# An antibody Fv against a KTSC domain-containing protein

The target was a KTSC domain-containing protein from Alphaproteobacteria.

Target sequence: MPSTVIRFFRYDAEKRELLVLFVTGRRYIYEDVPPDVAEAFGNAFSKGQFFNHEIRDRYRSRELKQLA

Starting Fv, numbered sequentially along each chain: VH: EVQLVQSGAEVKKPGESLKISCKGSGYKFTTSNIGWVRQMPGKGLEWMGIISIYNSEIRYSPSFQGQVTISADKSITTAYLQWSSLKASDTAMYYCARWVNTGGFSIDHWGQGTLVTVSS VL: DIVMTQTPLSSPVTLGQPASISCRSSQSLLNNFGVTALYWLQQRPGQPPRLLIYEVSNRASGVPDRFSGSGAGTDFTLKISRVEAEDVGVYYCMQSLNHRFTFGGGTKVEIK

The predicted pose of the binder on its target:
């Protein structure tokens, strides 16, 4: 299982969207993420492992292609 | 509001098994972390291990790996610490605590403690 | 594992006078999120520990402002500006870097 290193994340409870910034600089929005999953993600020991098991392939995502 | 209520004091003999409990209430137990801390009589605090309730991932302190088992039952919002064969050196106060990630891990609530006495 | 060294072991203090407790880590406690994972706990006689200070300098809820934390890198300090009778107990620093938690040996604060 590939290691995933997460630099930053933020959850929008109204939209149920999880923003994830990877150390590579790429940013993704994960859609329809339940609040319980987002809370557990924040509390995870390994955010990369949690992400790979509980988020990556379970929720639709879109990449934010911002030049900021 | 947040409560961690531990099972009562235990008096045991060496070689006996033991499972002590920590019941959480007043918060979302299933997305939380519960850790265990030992305090030997007159001594400081020692981290034993921690469980992520959501996915049952467990991390043990190297000093306690293979010495104890940490587990949880989500359906009754309870975490456990257990020994298969107690030693007299296991005599101590055992605390459960809720660990939260705020950027680093902090311990924001503690159980009342379970005194375990193991005497030959 | 990261070694946490506390000094002094015991701090007898006159009521109303300040107390200062030092904690040194064997390596930097700065994590990948830019947070220094250093915490202070208080354990009053006969009670479980409680969180006083999180992430070096932030007081936990309900902690009086006579408690303050400071430090950077590997050197950290807990200060009590005016010790009150209720402050008697043992104080521990704790680090949480890389999910491998270690505690300092503790500092006993007592009234002389």
């Amino acid at each position: 299982m590939p290691s995933t290193v997460i630099r930053f994340f933020r959850y929008d409870a109204e939209k149920r969207e999880l923003l994830v910034l990877f150390v590579t600089g790429r940013r993704y929005i994960y859609e329809d993420v339940p609040p319980d999953v987002a809370e557990a993600f924040g509390n995870a020991f390994s955010k990369g492992q949690f992400f790979n098991h509980e988020i990556r392939d379970r929720y639709r995502s879109r990449e934010l292609k911002q030049l900021a | 509001e947040v409560q961690l209520v531990q099972s009562g004091a235990e008096v045991k003999k060496p070689g006996e098994s033991l499972k002590i409990s920590c019941k959480g209430s007043g918060y979302k137990f299933t997305t939380s972390n519960i850790g265990w801390v030992r305090q030997m009589p007159g001594k400081g605090l020692e981290w034993m291990g921690i469980i992520s309730i959501y996915n049952s991932e467990i991390r043990y302190s190297p000093s306690f790996q293979g010495q104890v088992t940490i587990s949880a039952d989500k359906s009754i919002t309870t975490a456990y610490l257990q020994w298969s064969s107690l030693k007299a050196s296991d005599t101590a106060m055992y605390y459960c605590a809720r660990w939260v990630n705020t950027g680093g891990f902090s311990i924001d609530h503690w159980g009342q403690g379970t005194l375990v006495t193991v005497s030959s | 594992d990261i070694v946490m060294t506390q000094t002094p072991l015991s701090s007898p203090v006159t009521l109303g006078q300040p107390a200062s407790i030092s904690c040194r880590s064997s390596q930097s406690l700065l994590n990948n999120f830019g947070v220094t994972a250093l915490y202070w706990l208080q354990q009053r006689p006969g009670q479980p520990p409680r969180l006083l200070i999180y992430e070096v300098s932030n007081r936990a809820s309900g902690v009086p402002d006579r408690f303050s934390g400071s430090g950077a890198g590997t050197d950290f300090t807990l200060k009590i500006s005016r010790v009150e009778a209720e402050d008697v107990g043992v104080y521990y620093c704790m680090q949480s870097l890389n999910h491998r938690f270690t505690f300092g040996g503790g500092t006993k604060v007592e009234i002389k």

All structures and binding effects described here came from computation, not measurement.

## CDR-H1, CDR-H3 and CDR-L1

The first mutation, VH Thr31 to Lys, replaced a residue that lay against target Asp36, Glu39 and Ala40, with a hydrogen bond to Glu39 and another from its backbone to Asn43. Its predicted effect was to weaken binding greatly, and the starting design remained the incumbent. The variant could not be placed reliably on the target, so no contacts were available to explain the loss.

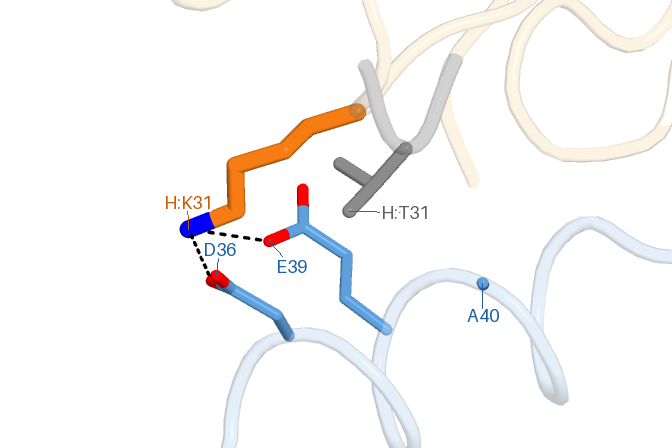
VH Thr31 to Lys beside target Asp36, Glu39 and Ala40, with the old side chain gray, the new one orange and target residues blue. Throughout, dashed lines are the polar contacts of just the one model drawn; the description keeps to bonds found in a majority of the models.

VH Asn101 to Phe altered a residue that touched target Gly42 and hydrogen-bonded to its backbone. Predicted affinity rose, and this variant became the incumbent. The ring met target Phe9, Gly42 and Lys47, while the main chain kept its bond to Asn43. The added nonpolar contact probably outweighed two lost hydrogen bonds, the one to Gly42 and one from VL His99 to the backbone of target Phe45.

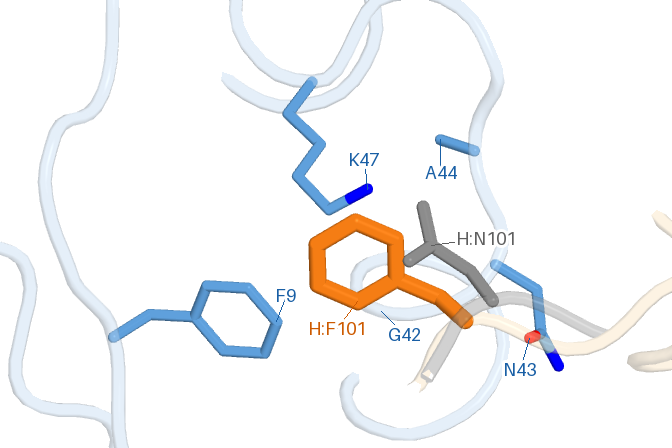
VH Asn101 to Phe among target Phe9, Gly42, Asn43 and Lys47.

VL Phe33 to Ile removed a ring that spanned target Ile6, Arg7, Phe8, Phe9 and Lys47. The mutation hindered modelled binding and was dropped. Isoleucine only grazed Arg7, suggesting that a compact, branched side chain could not cover this target strand as the broad ring had.

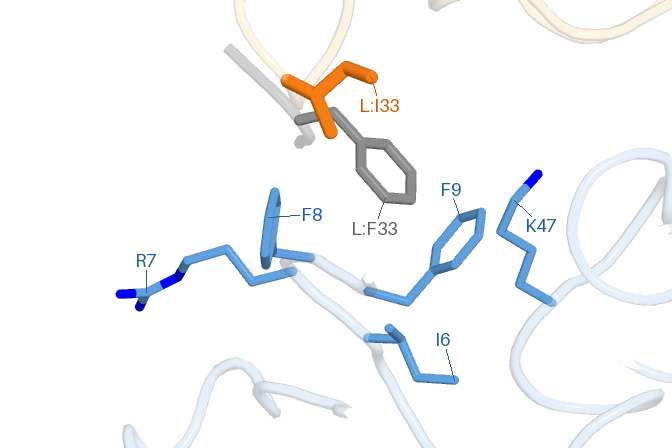
VL Phe33 to Ile facing target Ile6 through Phe9 and Lys47.

VH Thr31 to His returned to the threonine seated on the target's helix at Asp36, Glu39 and Ala40. The computed effect was weaker binding, so threonine stayed. Histidine kept the contacts with Asp36, Ala40 and Asn43 but neither touched nor bonded to Glu39. Elsewhere, VH Tyr54 gained a hydrogen bond to target Glu54, VH Phe101 traded packing against target Lys47 for Asn43, and VL Phe33 lost target Ile6 and Arg7. The larger residue may have shifted the whole Fv.

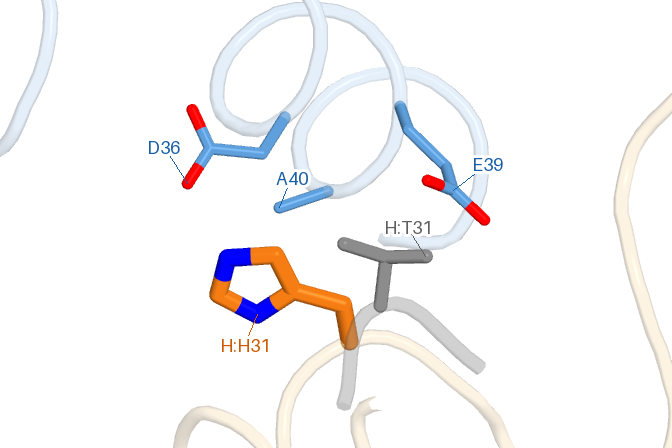
VH Thr31 to His beside target Asp36, Glu39 and Ala40.

## Along the target from Asp36 to Phe45

VH Ser52 to Asn lengthened a small CDR-H2 residue that rested against target Phe45. Predicted affinity increased, making this variant the incumbent. Asparagine preserved that contact and added a hydrogen bond to the backbone of target Asn43, which the shorter serine presumably could not reach.

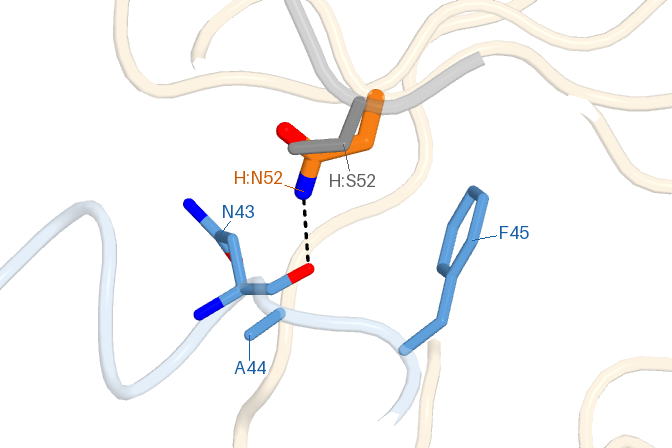
VH Ser52 to Asn near target Asn43, Ala44 and Phe45.

VH Thr31 to Lys recurred in this new background, where threonine still touched target Asp36, Glu39 and Ala40. It severely hindered computed binding and was not kept. This time lysine was modelled in a salt bridge with Glu39, and VH Phe101 gained packing against target Asn43, but the Ala40 contact disappeared. Taken with histidine, this suggested that threonine's close fit mattered more than matching the helix's negative charge.

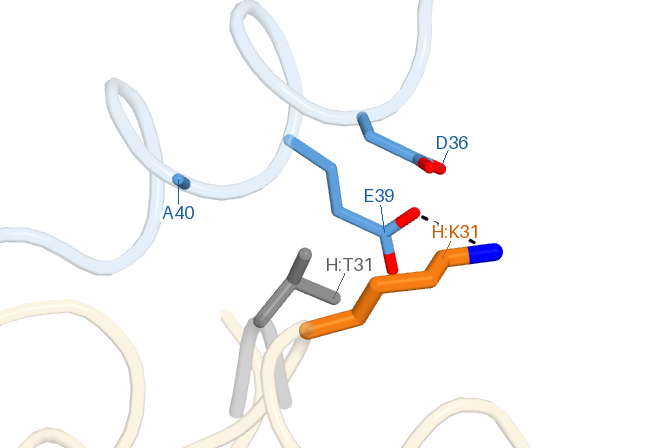
VH Thr31 to Lys against target Asp36, Glu39 and Ala40.

The next variant combined VH Phe101 to Val with VL Phe33 to Tyr. Both original rings touched target Phe9 and Lys47, the VH ring also meeting Gly42 and the VL ring Arg7 and Phe8. Together the mutations weakened predicted binding sharply, and the incumbent stood. Valine merely brushed target Asn43, tyrosine skimmed Ile6, Arg7 and Lys47, and VH Phe105 lost its contact with Asn43. Valine was perhaps too short, and the added hydroxyl perhaps awkward to bury, but their contributions could not be separated.

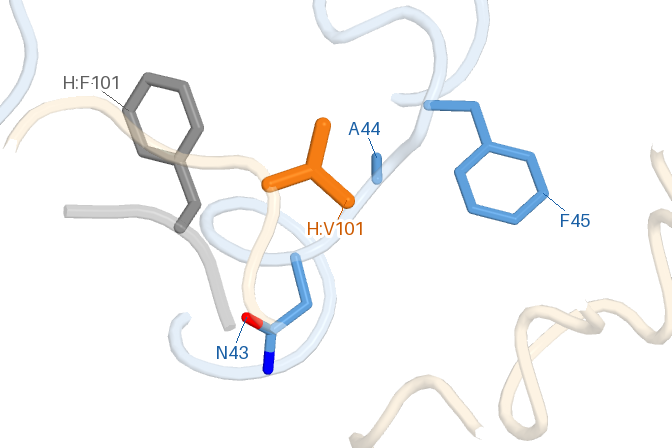
VH Phe101 to Val near target Asn43, Ala44 and Phe45, with the old binder superimposed on the new pose.

VH Asn52 to Trp replaced the amide that bonded to the backbone of target Asn43 and touched Phe45. Modelled affinity fell steeply, and asparagine was retained. Tryptophan reached target Ala40, Asn43, Ala44, Phe45 and Phe50, but the hydrogen bond was gone. Wider contact apparently could not repay that loss, and the bulky indole may have crowded the site.

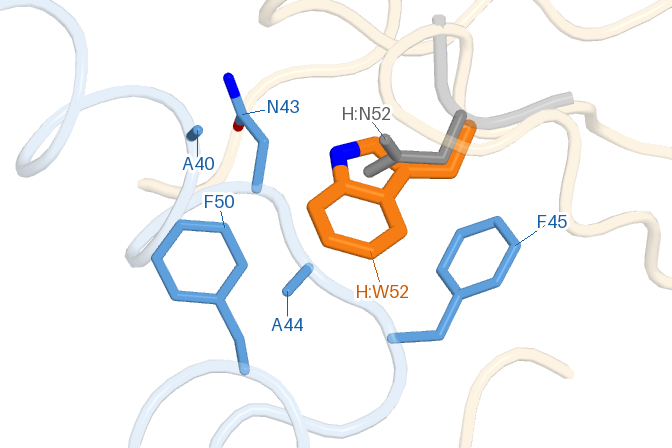
VH Asn52 to Trp among target Ala40, Asn43, Ala44, Phe45 and Phe50.

VH Lys28 to Asn came together with VH Trp99 to Phe. The lysine had formed a salt bridge with target Asp36, whereas the tryptophan scarcely met target Asn43. The pair helped predicted binding, and both mutations entered the incumbent. VH Asn28 made only glancing contact with target Asp36 and Glu39, and VH Phe99 remained marginal at Asn43. These contacts did not explain the gain, and neither mutation could be credited alone.

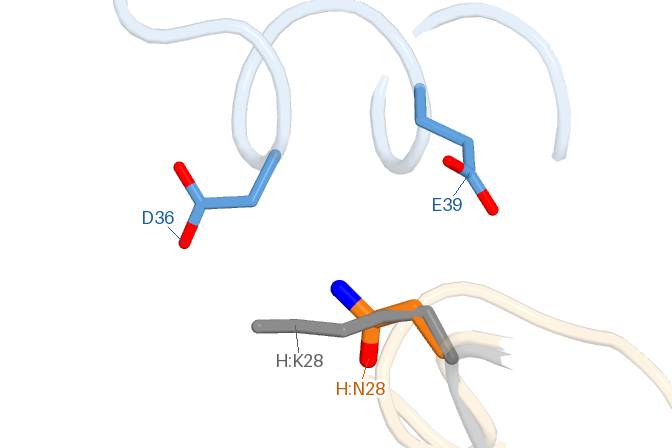
VH Lys28 to Asn near target Asp36 and Glu39.

## The residues around target Phe45

VH Ile50 to Tyr changed one of several side chains gathered around Phe45, in a loop of the target. The effect was to weaken computed binding, so isoleucine stayed. Tyrosine still touched Phe45, leaving the loss unexplained by contacts, although a larger ring may have fitted less comfortably among its neighbours.

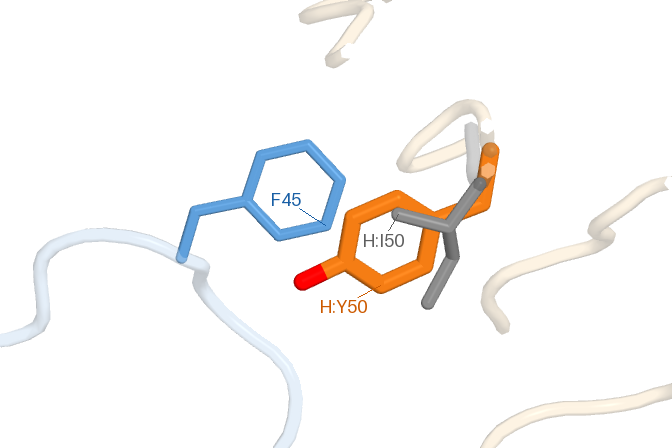
VH Ile50 to Tyr against target Phe45.

VH Glu57 to Asp shortened another residue lying against target Phe45. Predicted affinity stayed about level, and the incumbent kept glutamate. Aspartate maintained the contact, and VH Asn33 also came to rest against Phe45. With the charge preserved, one methylene group seemed to matter little.

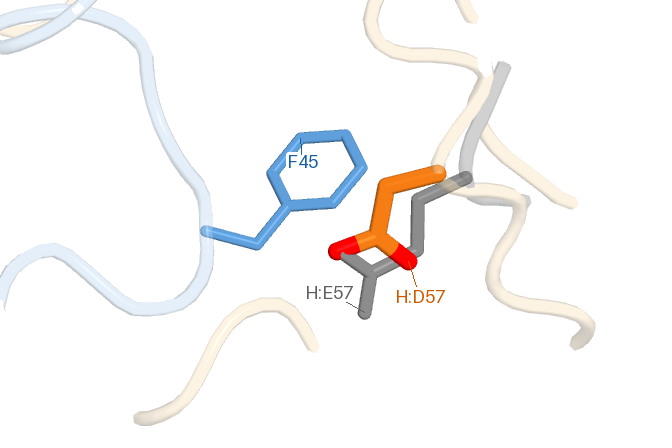
VH Glu57 to Asp beside target Phe45.

VH Asn33 to Trp replaced a side chain hydrogen-bonded to the backbone of target Asn43. The mutation greatly hindered predicted binding and was discarded. No dependable model of the complex emerged, so the reason remained conjecture: a large indole probably could not fit where the small amide had approached the target's main chain.

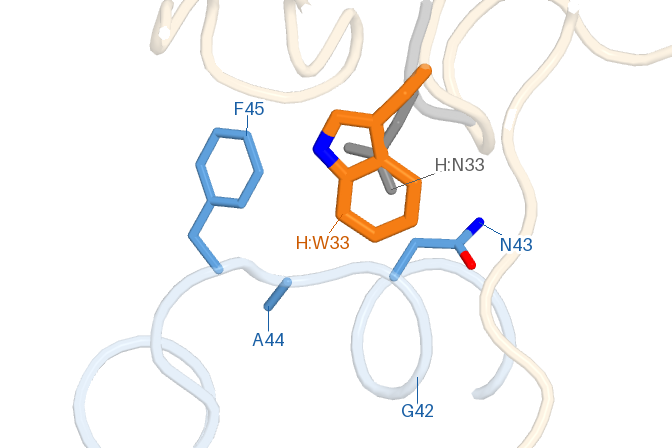
VH Asn33 to Trp near target Gly42, Asn43, Ala44 and Phe45.

VH Asn52 to Ile exchanged the other amide bonded to that backbone, also a neighbour of target Phe45, for a nonpolar group of similar size. It weakened modelled binding drastically, and asparagine stayed. Isoleucine touched Phe45 but could not make the hydrogen bond. Considered alongside serine and tryptophan, this pointed to the bond as the likely source of asparagine's advantage.

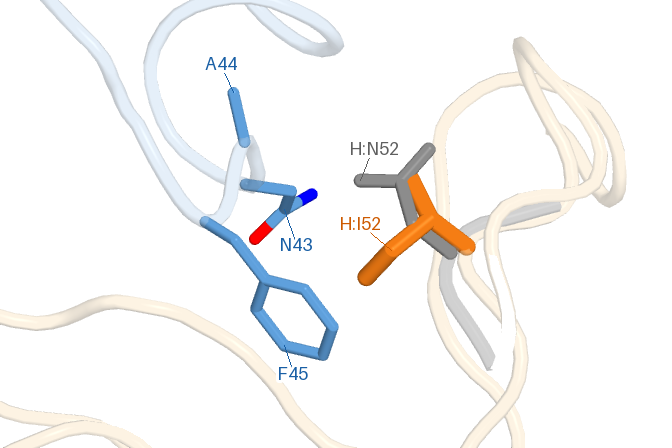
VH Asn52 to Ile near target Asn43, Ala44 and Phe45.

VH Glu57 to Arg reversed the charge of a residue touching target Phe45. Computed affinity fell far below the incumbent's, and the variant was dropped. Arginine retained that contact and even hydrogen-bonded to target Gln49, so the contacts did not account for the fall. Since aspartate had been tolerated, charge was a plausible cause, perhaps through repulsion from VH Arg59, which also bordered Phe45.

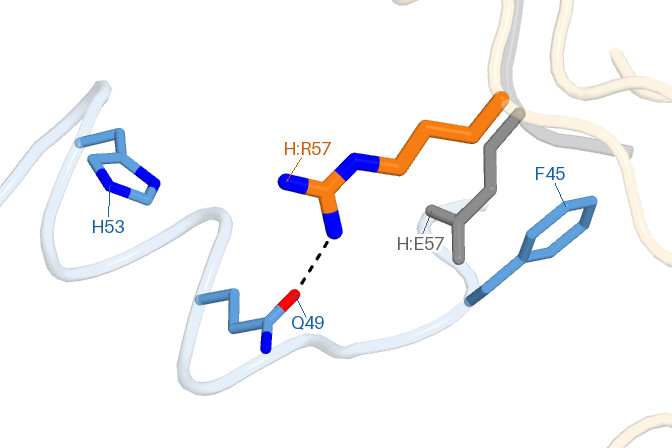
VH Glu57 to Arg with target Phe45, Gln49 and His53.

## The surface at target Phe50 and Glu54

VH Tyr54 to Phe was paired with VL His99 to Phe. The tyrosine had leaned on target Ala40 and Phe50, and the histidine on target Phe45. The pair was roughly neutral for predicted binding and was not carried forward. Both new rings kept those contacts, and VH Phe54 also touched target Glu54. Unless opposing effects cancelled, neither the hydroxyl nor the imidazole's polarity appeared essential.

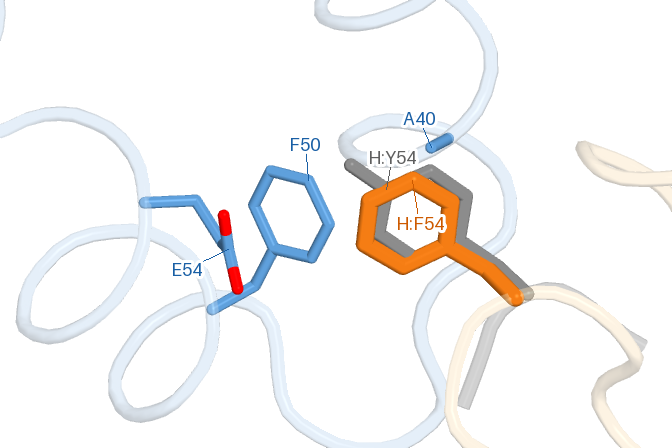
VH Tyr54 to Phe beside target Ala40, Phe50 and Glu54.

VH Tyr54 to Arg put a flexible, charged chain in place of the ring on target Ala40 and Phe50. It left computed binding much as it was, and the incumbent remained. Arginine preserved both contacts and formed a salt bridge with target Glu54. The costs of shedding water and ordering the long side chain may have offset that attraction.

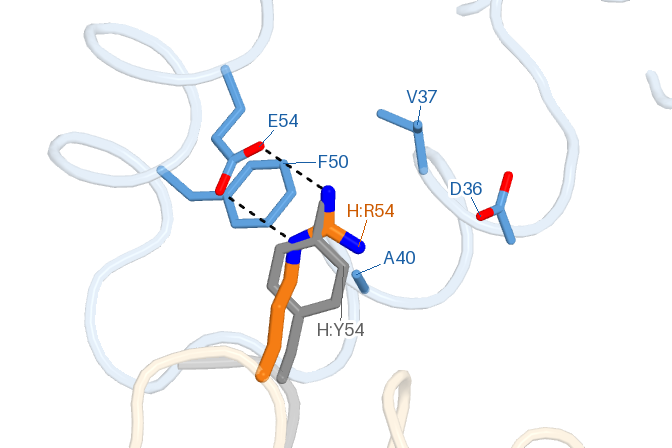
VH Tyr54 to Arg among target Asp36, Val37, Ala40, Phe50 and Glu54.

## The whole interface

The best design carried four VH mutations: Lys28 to Asn, Ser52 to Asn, Trp99 to Phe and Asn101 to Phe. It ranked far above the start in predicted binding, and its interface was modelled with confidence.

Final Fv: VH: EVQLVQSGAEVKKPGESLKISCKGSGYNFTTSNIGWVRQMPGKGLEWMGIINIYNSEIRYSPSFQGQVTISADKSITTAYLQWSSLKASDTAMYYCARFVFTGGFSIDHWGQGTLVTVSS VL: DIVMTQTPLSSPVTLGQPASISCRSSQSLLNNFGVTALYWLQQRPGQPPRLLIYEVSNRASGVPDRFSGSGAGTDFTLKISRVEAEDVGVYYCMQSLNHRFTFGGGTKVEIK

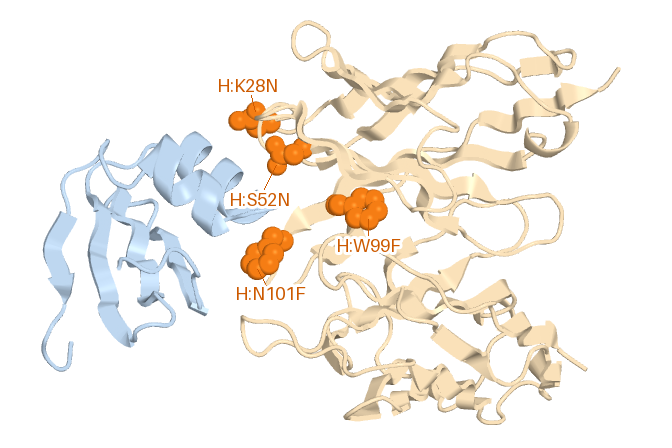
The final complex, with the target pale blue, the binder pale orange and side chains that differ from the start as orange spheres.

The predictions favored small polar residues against the target's helix: VH Thr31 bonded to Glu39, and VH Asn33 and VH Asn52 bonded to the backbone of Asn43. They favored phenylalanine at VH 101 and VL 33, covering target Phe9, Lys47 and the adjoining strand. Around target Phe45, they preferred isoleucine to tyrosine at VH 50 and accepted either acidic residue at VH 57. VH 54 tolerated varied side chains that still covered target Ala40 and Phe50, while VH Asn28 and VH Phe99 were supported only as a pair.

The predictions disfavored bulky replacements at VH 31, 33 and 52, isoleucine at VH 52 or VL 33, and arginine at VH 57. An extra contact or salt bridge did not by itself improve predicted binding, which seemed to depend more on close fit and well-placed hydrogen bonds.